# Reshaping a minibinder against the IS66 accessory protein TnpB

The starting design is a 66-residue minibinder that lays a strand and a helix against its target, the bacterial IS66 family insertion sequence element accessory protein TnpB.

Target sequence: MLITAPTRILVAREAVDFRKQIDGLAALCEVELRESPLDGTLFVFRNRRNTALKMLIWTHGGFLLLYKKLERGRFRWPEMSADRRRITSAELAALLEGIDLSRCRRLGRWNPKTGVESVRDTG

Starting design: GEQEFSSYEDLLDNADDLFDELVETNPSDNIFILYFDPAPISYTIWVIDSDGNVTVYRLRLRRESQ

Backbone model:
């Protein structure tokens, strides 16, 4: 197994220069996001065109960088006011498929008083 | 496929260049993974095609004799 479950997933608001690889992105986590790149957080970045993303995580005593490109279209990046936003693993899966997270949350939660919690804030 | 390099800077530059080259020259539906191991210093690249076939590239720092 190459990746253990991350402690949390953070999506960066701003696009990054994809000439940055592990060292450059790790520095970006500390300098721009004010987050440690060594605490098991999975960081998700986009290029300026929203056609590719990179994910960075410290796991198993090293850095792992994953690159994914959409065959068609562009990633629908989540809206956020801060420099980064925590998302769930399900939201990450949707993001990776090019799905708009705002539409998913507005459409996908059924909670008519059954006791099933519909999360209002990101967890 | 392993390559050895005599300096960390050459290793890093070649790993980054190879990763970029592989991303540019392979189908976009492949998965590309770059892993940095600090002890001993090395990089590994996996290219995973849509059929699940894996190609591995390893780059490492030449071990110092002591």
């Amino acid at each position: 197994m190459l990746i253990t479950a991350p402690t949390r997933i953070l999506v960066a608001r701003e696009a990054v220069d994809f000439r940055k690889q592990i060292d450059g992105l790790a520095a970006l986590c500390e300098v721009e996001l004010r987050e440690s790149p060594l605490d098991g957080t999975l960081f998700v970045f986009r290029n300026r065109r929203n056609t590719a993303l990179k994910m960075l995580i410290w796991t198993h005593g090293g850095f792992l960088l994953l690159y994914k490109k959409l065959e068609r279209g562009r990633f629908r990046w989540p809206e956020m006011s801060a420099d980064r936003r925590r998302i769930t693993s399900a939201e990450l899966a949707a993001l990776l498929e090019g799905i708009d997270l705002s539409r998913c949350r507005r459409l996908g939660r059924w909670n008519p008083k059954t006791g099933v919690e519909s999360v209002r804030d990101t967890g | 496929g392993e390559q050895e390099f005599s300096s960390y800077e050459d290793l890093l530059d070649n790993a980054d260049d190879l990763f970029d080259e592989l991303v540019e020259t392979n189908p976009s539906d492949n998965i590309f993974i770059l892993y940095f191991d600090p002890a001993p210093i090395s990089y590994t690249i996996w290219v995973i095609d849509s059929d699940g076939n894996v190609t591995v590239y390893r780059l490492r720092l030449r071990r110092e004799s002591q």

The binder's second strand pairs with a target strand: Phe32, Leu34 and Phe36 form backbone hydrogen bonds with target Tyr67, Leu65 and Phe63, respectively. Between them, binder Ile33 and Tyr35 cover target Leu64. The binder's helix runs past target Gln21, Asp23 and Tyr67.

None of these binders was made or tested; all structures and outcomes are computed. Each step applies changes to the reference, the best binder so far.

## Step 1

What does Phe19Ile/Phe32Tyr/Phe36Arg do?

Prediction: The design ranks far worse and cannot be placed confidently on the target. In the reference, Phe19 and Phe32 rest against target Tyr67, and Phe36 against target Phe63. Removing two rings and bringing charge to this nonpolar surface may be responsible.

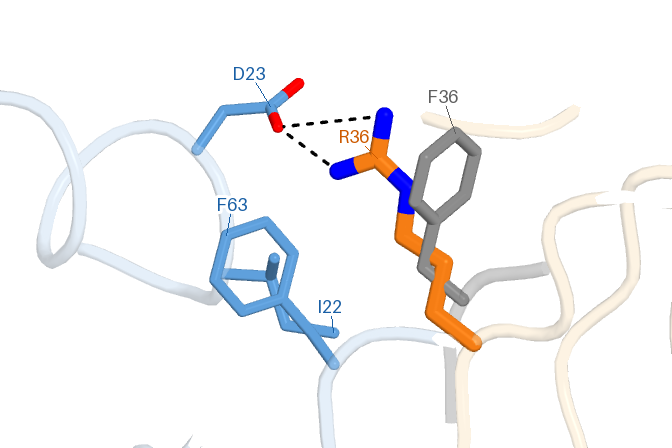
Phe36Arg is shown with the old side chain in gray, the new one in orange, and target Ile22, Asp23 and Phe63 in blue. Only one of the repeated predictions is pictured each time, with dashes for its possible hydrogen bonds; the description keeps to bonds found in a majority of the models.

## Step 2

How does Phe32Ser/Ile33Gln/Tyr35Ala fare?

Prediction: It is a far poorer predicted binder, with no reliable binding position. The original side chains cover target Tyr67, Leu66 and Gly62 through Leu64. Smaller or more polar replacements probably leave this largely hydrophobic stretch poorly buried.

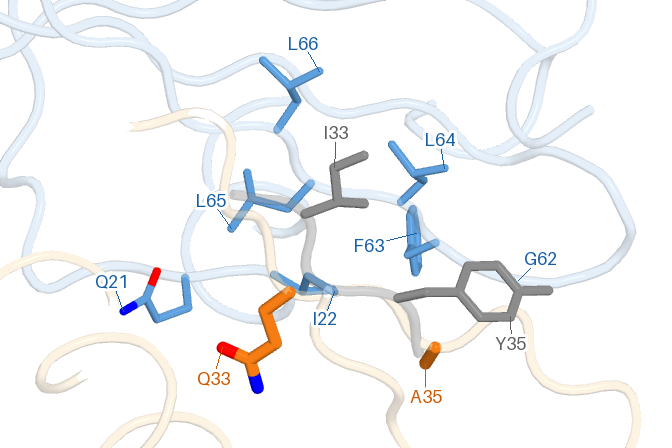
Tyr35Ala/Ile33Gln is overlaid on the reference pose beside target Phe63, Leu64 and Leu66.

## Step 3

What follows from Phe32Trp/Leu34Arg/Phe36Tyr?

Prediction: Predicted affinity decreases sharply, and the binder's placement becomes uncertain. Leu34 normally nestles against target Ile22 and Leu65, which cannot compensate a buried charge. Arginine is thus a likely culprit, though the larger rings may contribute.

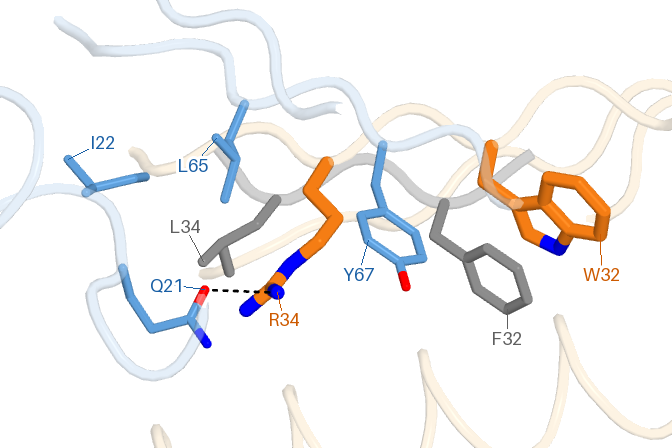
Leu34Arg/Phe32Trp appears with target Ile22, Leu65 and Tyr67.

## Step 4

What happens with Leu12Arg/Ile33Val/Tyr35Phe?

Prediction: The modelled interaction gets much stronger, and this design becomes the reference. Where Leu12 only grazes target Asp23, Arg12 reaches from the helix to lie against it and form a salt bridge. Val33 keeps isoleucine's contacts with target Leu64 and Leu66. Phe35 gives up tyrosine's hydrogen bond to the backbone of target His60 but still covers Gly62, Phe63 and Leu64. The new charge pair is a plausible explanation, although no change is tested alone.

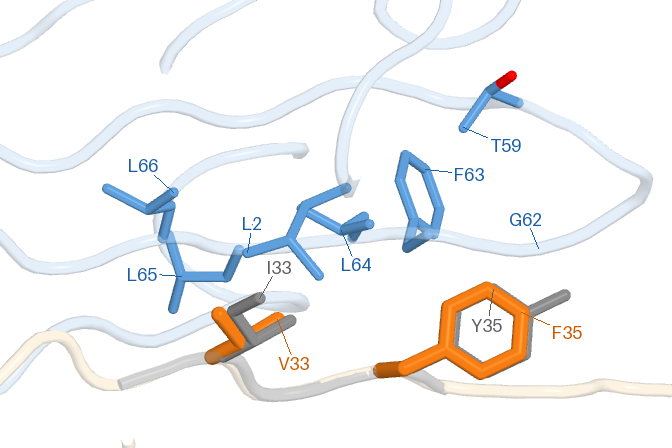
Tyr35Phe/Ile33Val is drawn with target Gly62, Phe63, Leu64 and Leu66.

## Step 5

How does Val33Trp/Asp37Ser/Ile48Gly compare?

Prediction: It ranks worse. Trp33 meets the same target leucines as valine, while positions 37 and 48 lose faint contacts with target Gly61 and Leu2. Binder Phe19 gains contact with target Leu65, so the contacts give no clear explanation. Glycine may destabilize the binder's third strand.

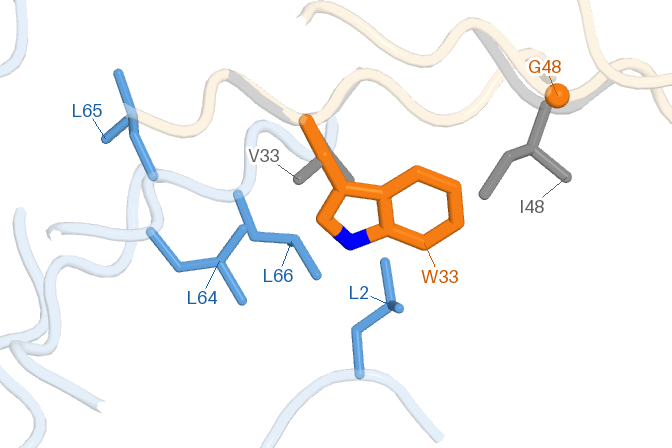
Val33Trp/Ile48Gly is shown near target Leu2, Leu64 and Leu66.

## Step 6

What is the effect of Tyr8His/Arg12Gly/Phe19Val?

Prediction: Predicted affinity decreases greatly, and no convincing complex emerges. In the reference helix, Tyr8 and Arg12 hold target Asp23, while Phe19 lies against target Gln21 and Tyr67. Glycine cannot make the salt bridge, valine has less reach, and both may weaken the helix.

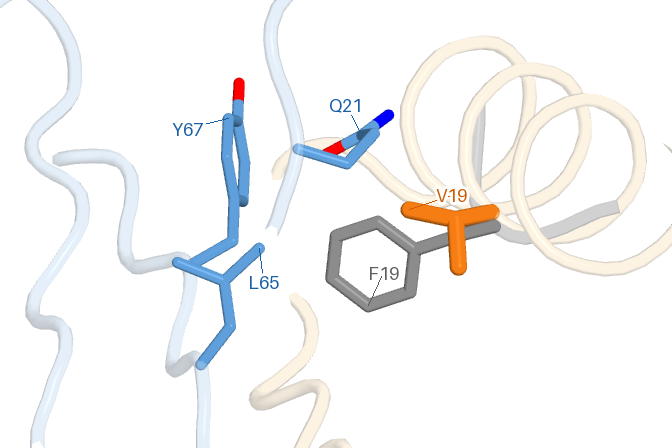
Phe19Val is superimposed on the reference pose with target Gln21, Leu65 and Tyr67.

## Step 7

Where does Asp16His/Phe19Asn/Phe35Val rank?

Prediction: It ranks far worse, without a dependable pose. Asp16 and Phe19 ordinarily meet target Gln21, and Phe35 spans target Gly62 through Leu64. Replacing both rings with smaller groups probably strips packing from helix and strand together.

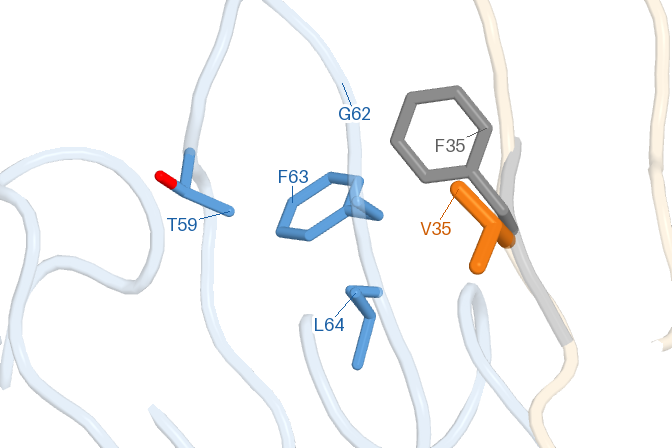
Phe35Val is laid onto the reference pose beside target Gly62, Phe63 and Leu64.

## Step 8

What comes of Val23Ala/Phe35Ile/Phe36Val?

Prediction: This is a much poorer predicted binder whose position is unresolved. In the reference, Val23 touches target Tyr67 and both rings touch target Phe63. All the replacements are nonpolar, suggesting that size and shape matter as well as hydrophobicity.

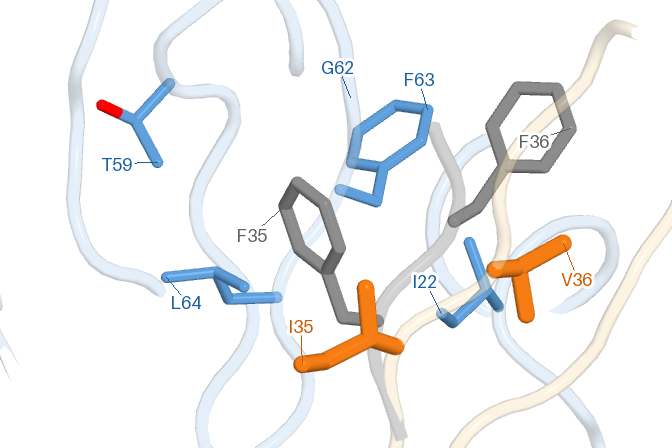
Phe35Ile/Phe36Val appears beside target Ile22, Phe63 and Leu64.

## Step 9

What does Asp16Ser/Phe35Trp/Tyr43Phe do?

Prediction: The modelled interaction gets much weaker. Yet Ser16 hydrogen-bonds to target Gln21, and Trp35 adds target Thr59 and His60 to phenylalanine's contacts, while position 43 loses only a glancing touch on target Ile22. The contacts do not explain the drop; tryptophan may fit awkwardly beside the target's turn.

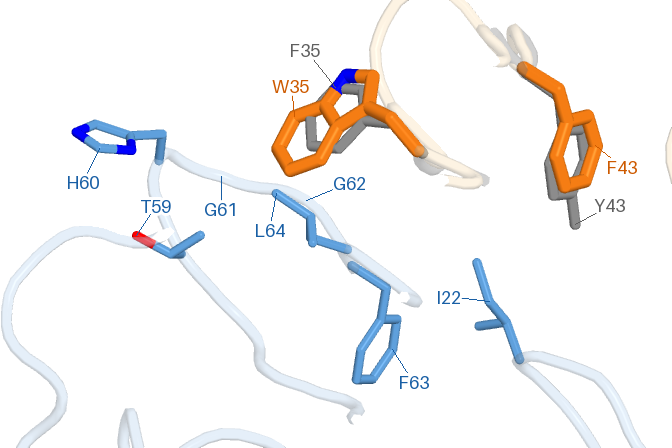
Phe35Trp/Tyr43Phe is drawn with target Ile22 and Thr59 through Leu64.

## Step 10

How does Tyr8Phe/Asp16Asn/Leu34Met fare?

Prediction: It ranks about the same, so the reference stays. Phe8 loses the hydrogen bond to target Asp23, and Asn16 still meets target Gln21. Met34 keeps the strand pairing and contact with target Ile22 but no longer rests on target Leu65, which binder Phe19 now reaches. These effects may be small or may cancel.

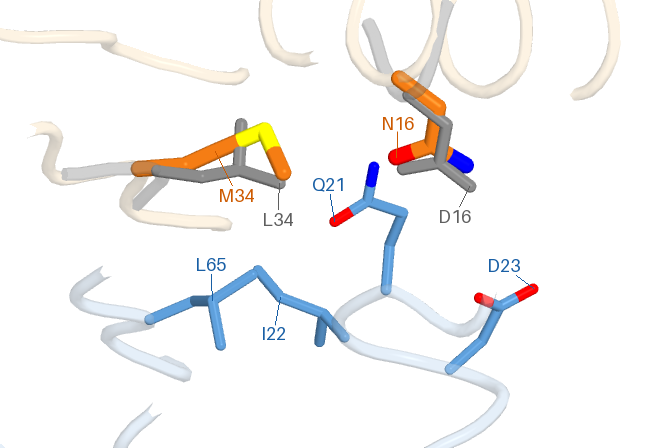
Leu34Met/Asp16Asn is shown with target Gln21, Ile22 and Leu65.

## Step 11

What follows from Glu24Arg/Leu34Met/Val56Thr?

Prediction: Predicted affinity increases, and all three changes enter the reference. Like leucine, Met34 sits against target Ile22 and Leu65, and binder Phe19 now joins it on Leu65. Flexible methionine may allow closer packing, but it brings no net gain in step 10. Positions 24 and 56 lack lasting target contact before and after, yet could contribute through charge or folding.

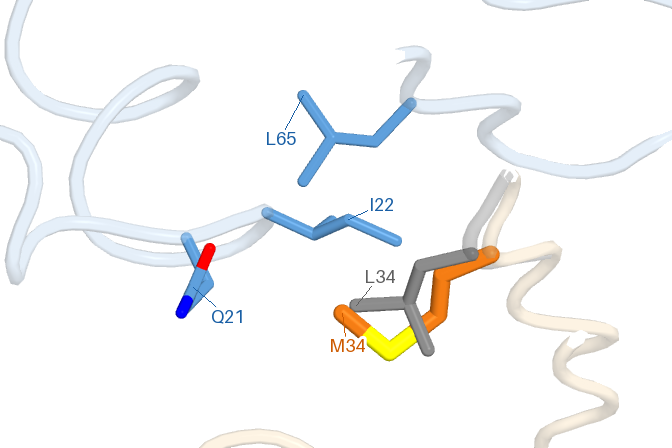
Leu34Met appears with target Gln21, Ile22 and Leu65.

## Step 12

What happens with Asp29Tyr/Phe32Met/Met34Val?

Prediction: The design ranks far worse. Tyr29 removes a negative charge near target Glu71, and Met32 and Val34 preserve the backbone pairing. However, binder Phe19 and Ile31 lose target Leu65 and Leu66, respectively. Looser packing along the strand may outweigh both the charge relief and a new contact between binder Trp46 and target Leu2.

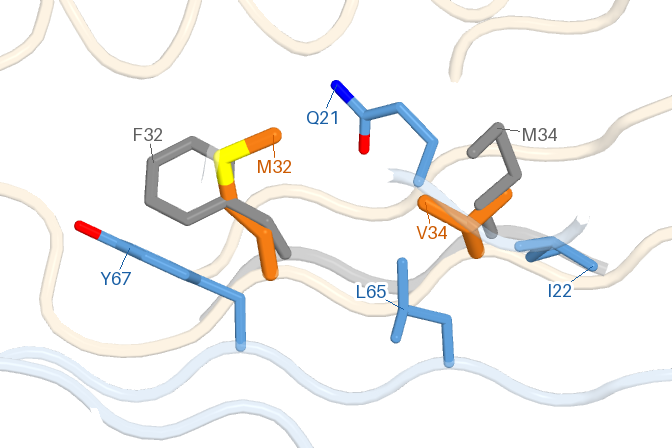
Met34Val/Phe32Met is drawn beside target Ile22, Leu65 and Tyr67.

## Step 13

How does Tyr8Phe/Phe36Tyr/Glu64Pro compare?

Prediction: Predicted affinity is essentially unchanged, and the reference stands. Tyr36 keeps phenylalanine's packing and backbone bond with target Phe63, while loop position 64 stays off the interface. Phe8 again gives up the hydrogen bond to target Asp23, suggesting that this bond is dispensable.

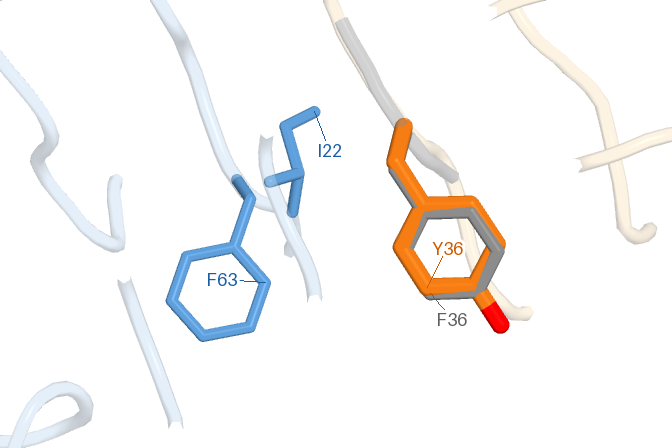
Phe36Tyr is shown with target Ile22 and Phe63.

## Step 14

What is the effect of Asp16Asn/Ser28Ala/Phe36Tyr?

Prediction: The modelled interaction holds roughly steady, and nothing is carried forward. Asn16 and Ala28 retain contact with target Gln21 and Lys69, respectively. Tyr36 additionally reaches target Ile22, while binder Tyr8 loses its bond to target Asp23.

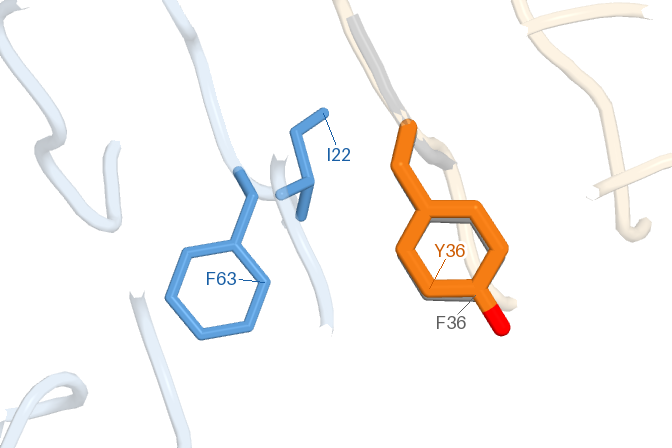
Phe36Tyr appears beside target Ile22 and Phe63.

## Step 15

Where does Ser28Ala/Asn30His/Pro40Glu rank?

Prediction: It ranks about level with the reference, which is kept. Ala28 meets target Lys69 as serine does, and loop positions 30 and 40 still have no regular target partner. Binder Pro38 gains packing against target Trp58 as Phe36 loses it against target Phe63, possibly an even trade.

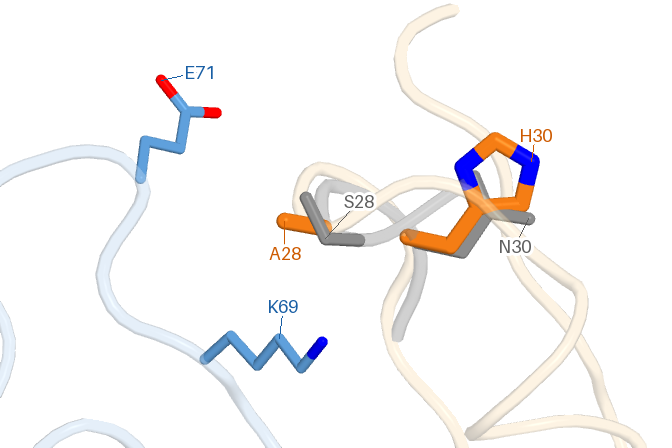
Ser28Ala/Asn30His is drawn with target Lys69 and Glu71.

## Step 16

What comes of Arg12Ala/Met34Leu/Ile41Arg?

Prediction: It is a far poorer predicted binder. Target Asp23 loses both the Arg12 salt bridge and the Tyr8 hydrogen bond. Leu34 keeps methionine's contacts, though binder Phe19 leaves target Leu65, and position 41 remains unengaged. Since Leu34 serves well in step 4, the missing salt bridge is the likeliest main cause.

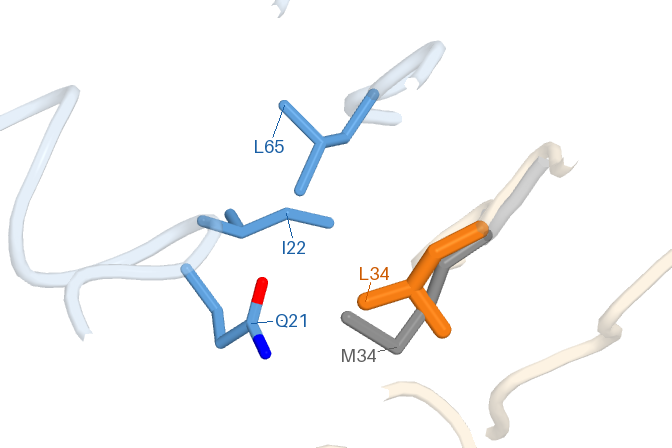
Met34Leu is shown beside target Gln21, Ile22 and Leu65.

## The resulting design

The best design comes from step 11 and ranks far better than the start. It carries Leu12Arg/Glu24Arg/Ile33Val/Leu34Met/Tyr35Phe/Val56Thr, and its interface is confidently predicted.

Final design: GEQEFSSYEDLRDNADDLFDELVRTNPSDNIFVMFFDPAPISYTIWVIDSDGNVTTYRLRLRRESQ

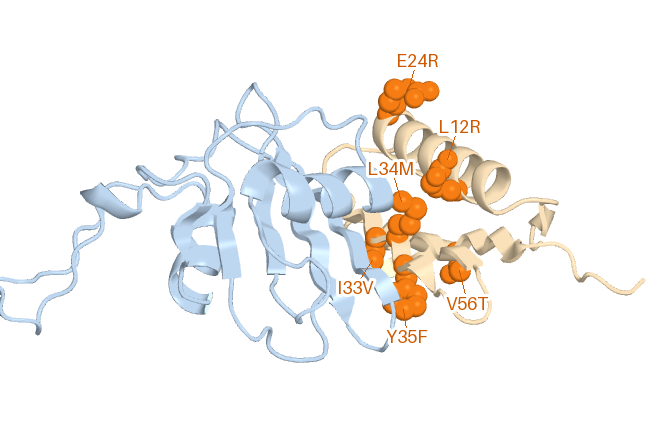
The whole complex shows the target in pale blue and the binder in pale orange, with side chains that differ from the start as orange spheres.

## What this target wants

The predictions favor a nonpolar binder strand paired with target Phe63 through Tyr67: phenylalanine at binder positions 32 and 35, a modest branched side chain at 33, methionine or leucine at 34, and phenylalanine or tyrosine at 36. On the helix, they favor Arg12 opposite target Asp23, with Phe19 and Val23 against target Tyr67. Conservative changes at binder positions 8, 16 and 28 appear tolerated.

Because changes always come in groups, each preference is an inference. Taken together, the predictions argue against placing charge in the strand's hydrophobic contacts, shrinking the interface's aromatic side chains, putting tryptophan at 33 or 35, or removing Arg12.